User: What is the target, and where does the binder sit on it?

Model: It is a MOSC domain-containing protein from Actinomycetes. The binder, a nanobody, is modelled against a site of helices and loops that mixes hydrophobic and charged residues. All structures and binding effects here are computed predictions, not measurements.

User: These are the sequences, each numbered sequentially rather than by an antibody scheme.

Target: MSVHPERSHPGAADLDAALASVCSAPRDVGTVDLLLRRPDVGARERLAVARFSTAEGVVGDTWSQRPSKRTADRSPHPLMQVNVMCSRVAAAVSGSEDPEQWLPAGDQVYVDLDLSVVNLPVGTRLELGTAVLEVTDEPHTGCLKFKDRFGKPALFWVSDADLLPLRLRGINARVVGEGEVAEGDQVRVRRPGAAG

Starting nanobody: QVQLQQSGGGLVQAGGSLRLSCAASGRPFIIGYSGWFRQAPGKEREFVGGIGMSRGPKTYADSVRGRFTISRDDAKATVYLQMNSLKPEDTAVYYCATLVLQETEGRLELGFIWGQGTQVTVSS

Here is the predicted structure of the unmutated complex.
Amino acid sequence: MSVHPERSHPGAADLDAALASVCSAPRDVGTVDLLLRRPDVGARERLAVARFSTAEGVVGDTWSQRPSKRTADRSPHPLMQVNVMCSRVAAAVSGSEDPEQWLPAGDQVYVDLDLSVVNLPVGTRLELGTAVLEVTDEPHTGCLKFKDRFGKPALFWVSDADLLPLRLRGINARVVGEGEVAEGDQVRVRRPGAAG
Amino acid sequence: QVQLQQSGGGLVQAGGSLRLSCAASGRPFIIGYSGWFRQAPGKEREFVGGIGMSRGPKTYADSVRGRFTISRDDAKATVYLQMNSLKPEDTAVYYCATLVLQETEGRLELGFIWGQGTQVTVSS
Repeated sequence: MSVHPERSHPGAADLDAALASVCSAPRDVGTVDLLLRRPDVGARERLAVARFSTAEGVVGDTWSQRPSKRTADRSPHPLMQVNVMCSRVAAAVSGSEDPEQWLPAGDQVYVDLDLSVVNLPVGTRLELGTAVLEVTDEPHTGCLKFKDRFGKPALFWVSDADLLPLRLRGINARVVGEGEVAEGDQVRVRRPGAAG
Repeated sequence: QVQLQQSGGGLVQAGGSLRLSCAASGRPFIIGYSGWFRQAPGKEREFVGGIGMSRGPKTYADSVRGRFTISRDDAKATVYLQMNSLKPEDTAVYYCATLVLQETEGRLELGFIWGQGTQVTVSS
């Protein structure tokens, strides 16, 4: 059984209709709805518990083995270690509230949380169970693979210049506190200065 | 704070036209995306169409495509919905919603605000 059946993807109108829900996502404390790692090229493995290390990002993920076009020596991009996507956006682009239908997006962490630039400026920290991630300055953008998985309307939607502050495609983060998180756990925003 | 004031509804015969207006008041920093929604009695609110600031195609629900046109006047902070070839099925309360950046209690917030709603009634 295909995880993504050959039905029509949500169209531009369905996606725009979802914007009100996306903008209503929690701002301070949210929920971790799906965790996955990419153990090989093209592979997706859903996790009940994700572990995070500064060396690998998500433990067992291939980020540390993937060359980056954005680095001069093609080393893995240190600011693109973990991809985080809003659950409400994943539901909108997949047309499904079932997290199993979100796996084609390929992000490692899905949270019911407002990921907008206003809520999560660069440098903001996210507490995920015992792990801590930090939002980085590298934008998370749509690509041809995203279009192949969710269709052209979804690619245009997440790339729309008027909507970019919402970060519909997601964010890039790096691990700044090693630890673990379970599916269903809370994500908590830690804003700069809160620890002082 | 920012509020949306709607106008332009009313009663019209089938085949007629109306133009709805949605004007922002207050001091919005950014009005980047606006949508129109409608809700008929006993039905869920549905998306009608949307418009952004960038030059891209406007978005319309299939039920109104070709009949409704969204436009905006940035100098007046106003979005319009031109409704042509109206049908009795278009009878609903119409709402505008606009994505704004505004300050609330010392914090910047980016979210949708909604107009009060405008009744449109299309007689057969």

Each mutant is compared with the parent, the best design so far. Would Ser54→Asp be preferred for engaging the target?

Model: No, neither is predicted to bind better, so the parent stays. Ser54, in the binder's CDR2, hydrogen-bonds to target Asp162 through both backbone and side chain. Aspartate brings a like charge and hardly reaches that residue, which suggests those bonds add little.

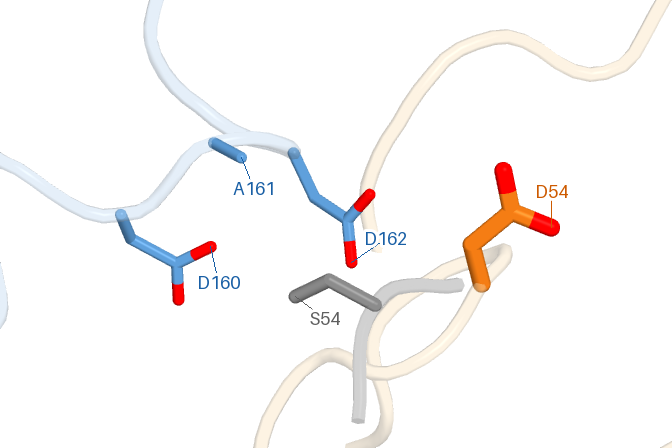
Ser54→Asp near target Asp160, Ala161 and Asp162, with the old side chain gray, the new one orange and target residues blue. Throughout, dashed lines are the polar contacts of just the one model drawn; the text counts only contacts that most of the models share.

User: True or false: Leu99→Glu with Leu110→Gly would favor binding.

Model: False; predicted binding is far worse. In the parent's CDR3, Leu99 packs against target Leu166, while Leu110 covers target Val118, Pro165 and Leu166 and makes a backbone hydrogen bond to target Arg27. The mutant has no reliable placement. Adding a charge and removing a side chain could each spoil this hydrophobic patch, but their effects cannot be separated.

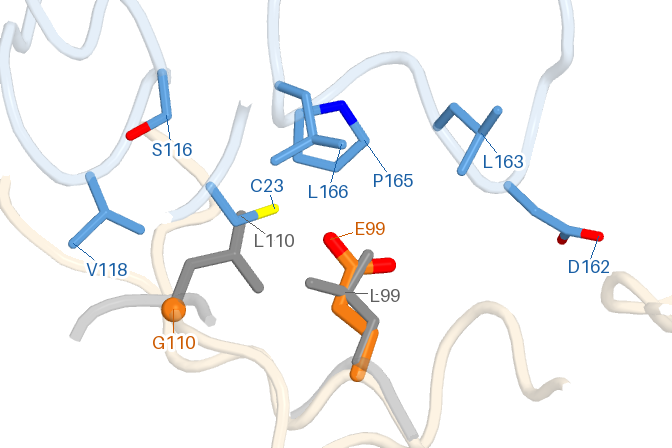
Leu99→Glu and Leu110→Gly laid onto the parent's pose, near target Val118, Pro165 and Leu166.

User: Claim: the Leu99→Val mutant and the parent bind about equally. True or false?

Model: False; the mutant is predicted to bind much worse, and its position on the target becomes uncertain. Valine is still hydrophobic, but it is shorter and branches nearer the backbone, so it may not reach target Leu166.

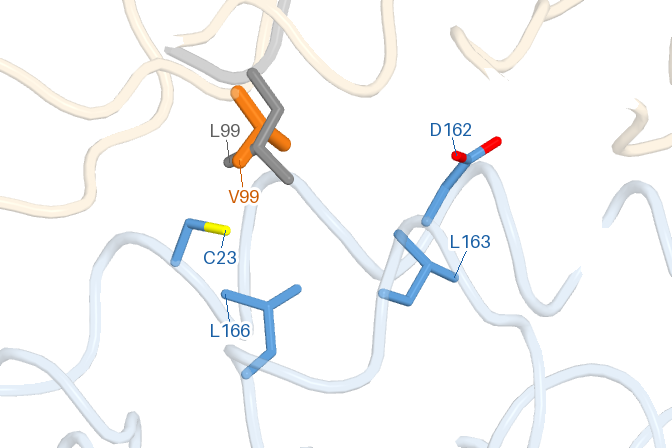
Leu99→Val with target Cys23, Leu163 and Leu166.

User: What's the likely effect of Leu110→Trp?

Model: Likely a large loss in binding. No dependable arrangement of the complex emerges. The broad, rigid indole may not fit where leucine lies against target Val118, Pro165 and Leu166.

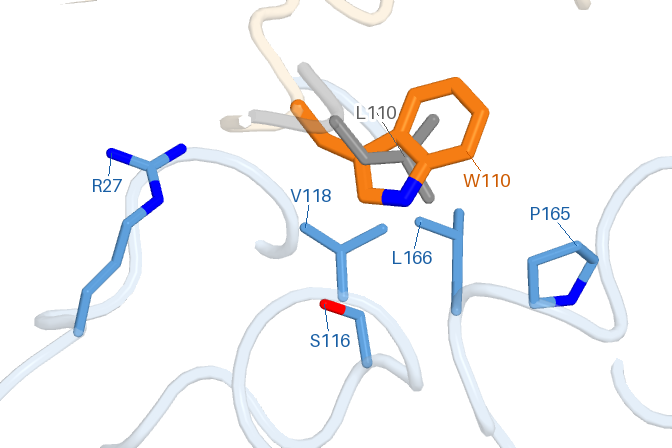
Leu110→Trp with target Arg27, Val118, Pro165 and Leu166.

User: Would Phe112→Met be preferred over the parent?

Model: No, the parent is predicted to bind far better. Binder Phe112, in CDR3, rests on target Leu19, Ala20 and Cys23 along a helix. The methionine mutant finds no convincing pose, perhaps because a flexible chain cannot replace the ring's flat packing surface.

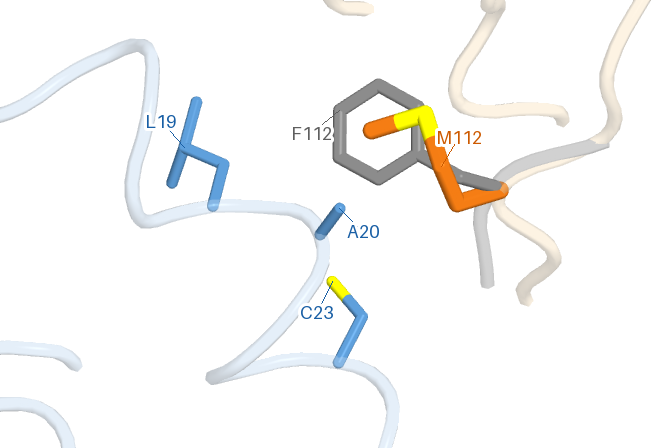
Phe112→Met laid onto the parent's pose, beside target Leu19, Ala20 and Cys23.

User: True or false: Tyr33→Asp would favor binding.

Model: False; it is expected to disfavor binding strongly. Tyr33, in the binder's CDR1, hydrogen-bonds to target Asp16 and packs against it, Leu19 and Leu163. Aspartate removes the ring and brings negative charge toward an acidic residue, which may be why the mutant cannot be placed with confidence.

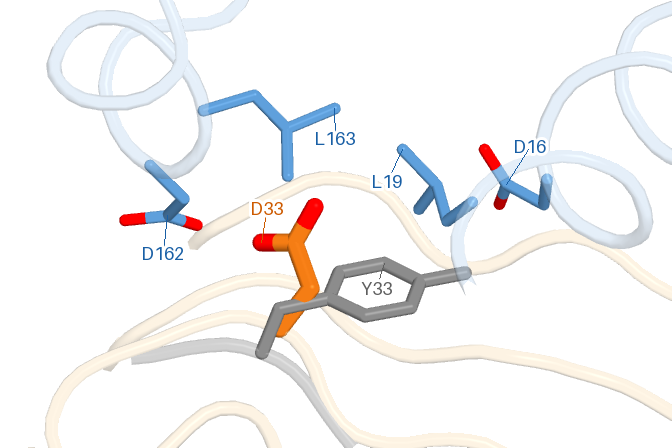
Tyr33→Asp laid onto the parent's pose, near target Asp16, Leu19 and Leu163.

User: Claim: Leu99→Trp leaves binding about the same. True or false?

Model: False; predicted binding falls sharply, with no trustworthy pose. Since both smaller valine and larger tryptophan fare badly, the space beside target Leu166 seems to demand a particular shape as well as hydrophobicity.

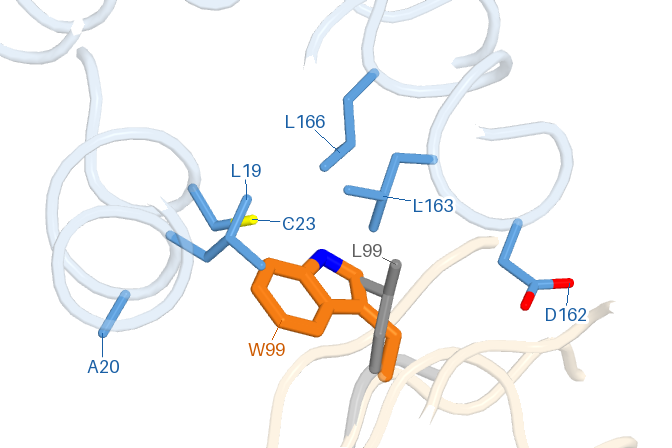
Leu99→Trp laid onto the parent's pose, near target Leu19, Cys23, Leu163 and Leu166.

User: What's the likely effect of Gly52→Arg?

Model: Likely a large gain in binding, and this mutant becomes the parent. Glycine at this CDR2 position only grazes target Asp162. Arginine forms salt bridges with target Asp16 and Asp160 and packs against Asp160 and Asp162. Its long, positive side chain plausibly fills unused space among the acidic groups. Elsewhere in the binder, Trp114 gains contact with target Ala20, and Met53 loses its backbone hydrogen bond to target Asp162.

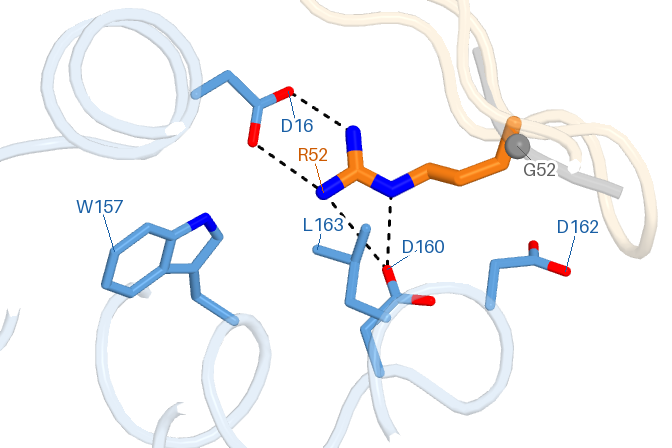
Gly52→Arg among target Asp16, Trp157, Asp160, Asp162 and Leu163.

User: Would Thr59→His with Leu99→Met be preferred over this parent?

Model: No, the parent binds far better in the prediction. In CDR2, His59 keeps threonine's hydrogen bond to target Asp16 and its contact with Ala12, but no longer packs on Asp16. Met99 touches target Cys23 as well as Leu166. Binder Arg52 gains contact with target Leu163, while binder Tyr33 loses its hydrogen bond to Asp16. Disturbance around Asp16 may outweigh the additions, though neither mutation can be blamed alone.

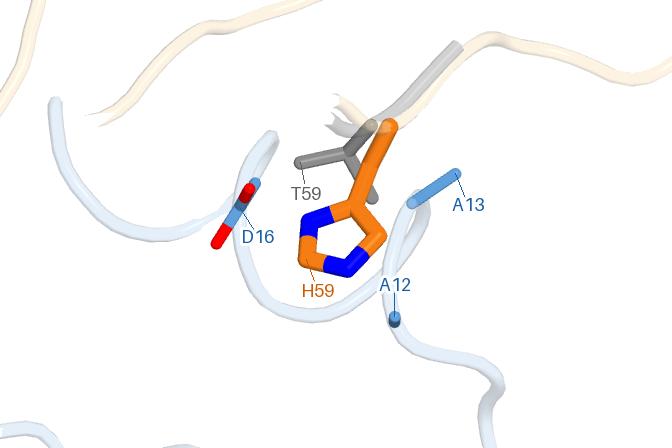
Thr59→His beside target Ala12, Ala13 and Asp16.

User: True or false: Met53→Ser would favor binding.

Model: False; it is predicted to weaken binding. The parent's Met53, in CDR2, only brushes target Asp162, whereas Ser53 regains the backbone hydrogen bond to it. The contacts do not explain the loss.

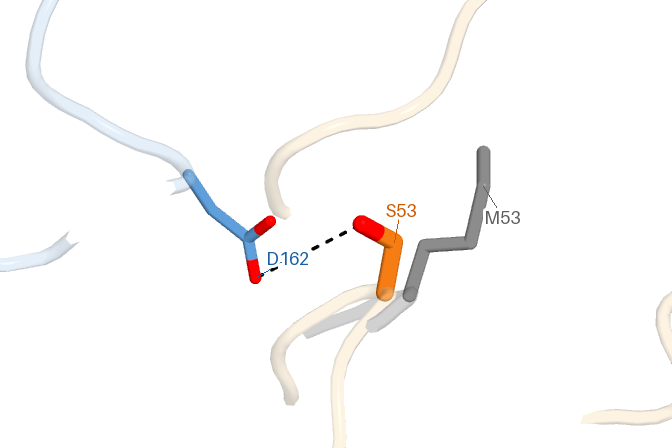
Met53→Ser beside target Asp162.

User: Claim: the Met53→Tyr mutant and the parent bind about equally. True or false?

Model: True, about equally by prediction, so the parent is unchanged. Like methionine, tyrosine makes only glancing contact with target Asp162. Given the serine result, bulk here may help support the loop, but that is an inference.

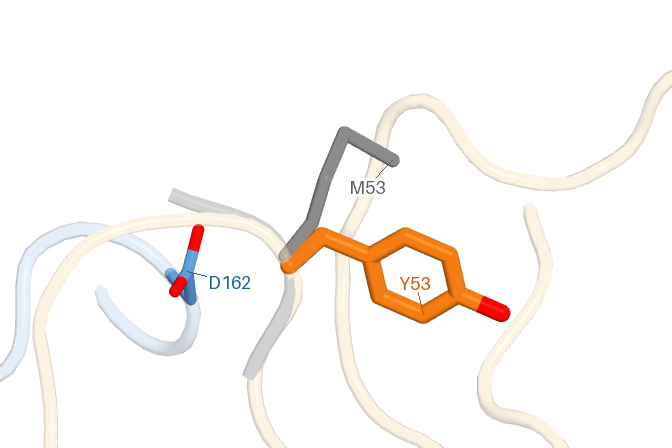
Met53→Tyr beside target Asp162.

User: What's the likely effect of Gly32→Tyr with Ser54→Leu?

Model: Likely a gain in binding, and both mutations pass into the new parent. In CDR1, Gly32 scarcely meets target Asp162, while Tyr32 packs on target Pro165, a natural partner for an aromatic ring. Leu54 trades serine's hydrogen bonds to Asp162 for packing against it. Neighboring binder Arg55 now packs on target Ala161 and Asp162 and makes a backbone hydrogen bond to the latter.

In exchange, CDR3 loses the contacts of Leu101 with target Val118 and of Glu109 with target Arg27, plus Arg107's salt bridge to target Asp28. The new packing apparently outweighs these, but the credit belongs to the pair.

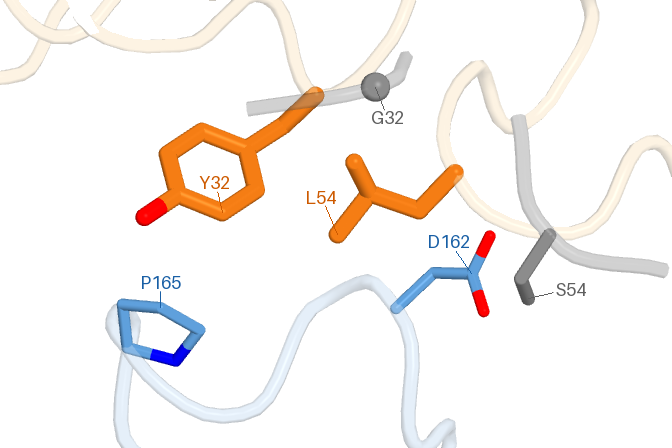
Gly32→Tyr and Ser54→Leu with target Asp162 and Pro165.

User: Would Pro57→Ser be preferred over this parent?

Model: No; neither is expected to bind better, and proline stays. Neither residue makes steady contact with the target from this CDR2 position, which probably explains the indifference.

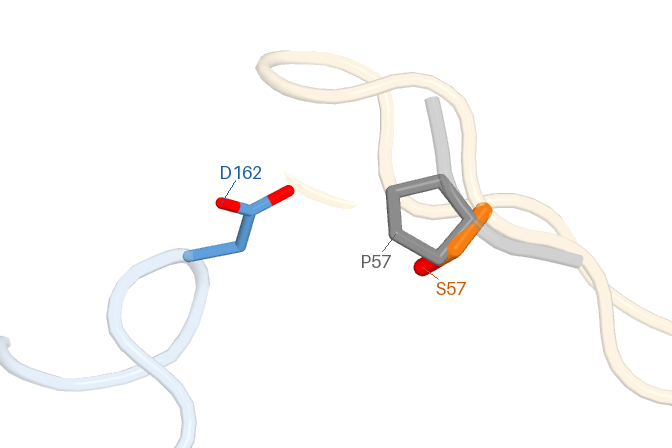
Pro57→Ser with target Asp162.

User: True or false: Arg52→Lys with Phe112→Lys would favor binding.

Model: False; computed binding is far poorer, and the mutant has no well-defined pose. Lys52 keeps the charge but lacks the broad guanidinium group with which arginine can span target Asp16 and Asp160. Lys112 brings a charge to the hydrophobic surface of target Leu19, Ala20 and Cys23. That alone could account for the loss, so whether lysine can serve at 52 remains open.

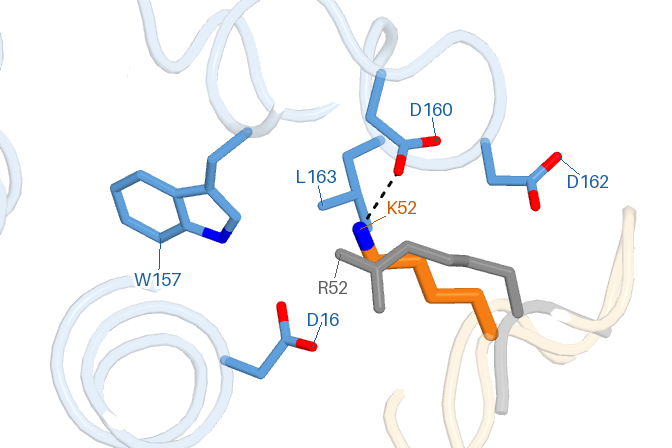
Arg52→Lys near target Asp16, Asp160 and Asp162.

User: Claim: Leu110→Tyr with Phe112→Leu leaves binding about the same. True or false?

Model: False; the mutant is modelled as a much weaker binder. Tyr110 keeps the backbone bond to target Arg27 and the contacts with Val118 and Pro165, but exchanges Leu166 for Ser116. Leu112 retains target Ala20 and Cys23 but misses Leu19.

Elsewhere, binder Tyr33 loses its hydrogen bond to target Asp16, Arg55 a salt bridge to target Asp162, and Thr59 a contact with target Ala13. Binder Arg52 gains contact with target Leu163, and Glu109 a salt bridge to target Arg27. Poorer coverage of Leu19 and Leu166 may matter most, though the two mutations are not separated.

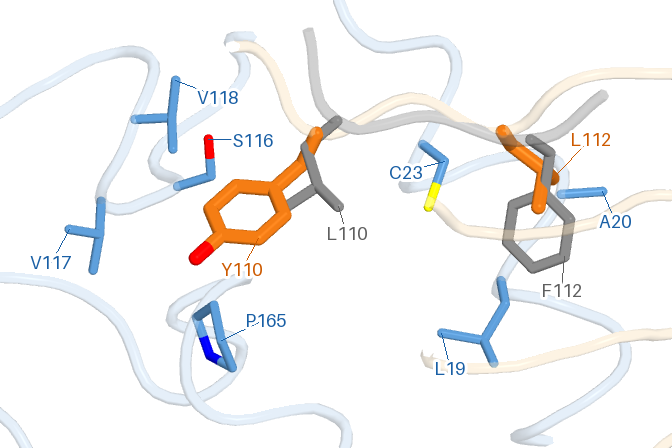
Leu110→Tyr and Phe112→Leu with target Leu19, Ala20, Cys23, Ser116, Val118 and Pro165.

User: What's the likely effect of Arg55→Tyr with Phe112→Tyr?

Model: Likely a loss in binding. In CDR2, Arg55 offers target Asp162 a salt bridge and a backbone hydrogen bond, and packs on it and Ala161; Tyr55 only skims Asp162. Tyr112 keeps phenylalanine's contacts with target Leu19, Ala20 and Cys23. This points toward the missing arginine, although a cost from the added hydroxyl at 112 cannot be excluded.

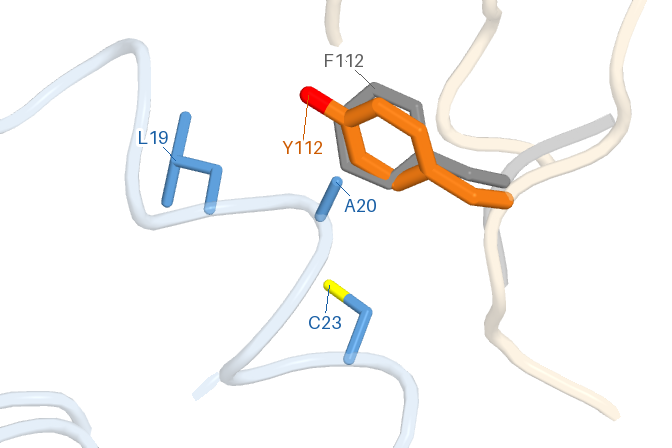
Phe112→Tyr against target Leu19, Ala20 and Cys23.

User: Which design comes out best overall?

Model: The one carrying Gly32→Tyr, Gly52→Arg and Ser54→Leu. It is predicted to bind far better than the starting nanobody, with a confidently modelled interface.

Final nanobody: QVQLQQSGGGLVQAGGSLRLSCAASGRPFIIYYSGWFRQAPGKEREFVGGIRMLRGPKTYADSVRGRFTISRDDAKATVYLQMNSLKPEDTAVYYCATLVLQETEGRLELGFIWGQGTQVTVSS

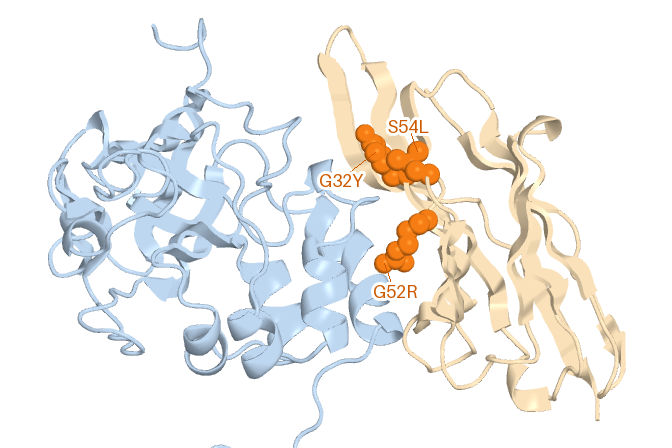
The final complex, with the target pale blue, the binder pale orange and side chains that differ from the start as orange spheres.

User: What does this target want from a binder?

Model: The predictions favor positive charge facing its acidic residues: binder Arg52 between target Asp16 and Asp160, and probably Arg55 beside target Asp162. Binder Tyr33 and Thr59 supply hydrogen bonds to Asp16, and framework Phe47 packs on the same helix throughout the move from starting to final design.

They also favor closely fitted hydrophobic side chains: binder Leu99 and Leu110 around target Leu166, and the ring of Phe112 across target Leu19, Ala20 and Cys23. Binder Tyr32 and Leu54 help as a pair, packing on target Pro165 and Asp162. There is more freedom at binder position 57, and at 53 for tyrosine though not serine.

The predictions argue against resizing the two CDR3 leucines, giving up the rings at binder positions 33 and 112, or putting charge on the hydrophobic patches.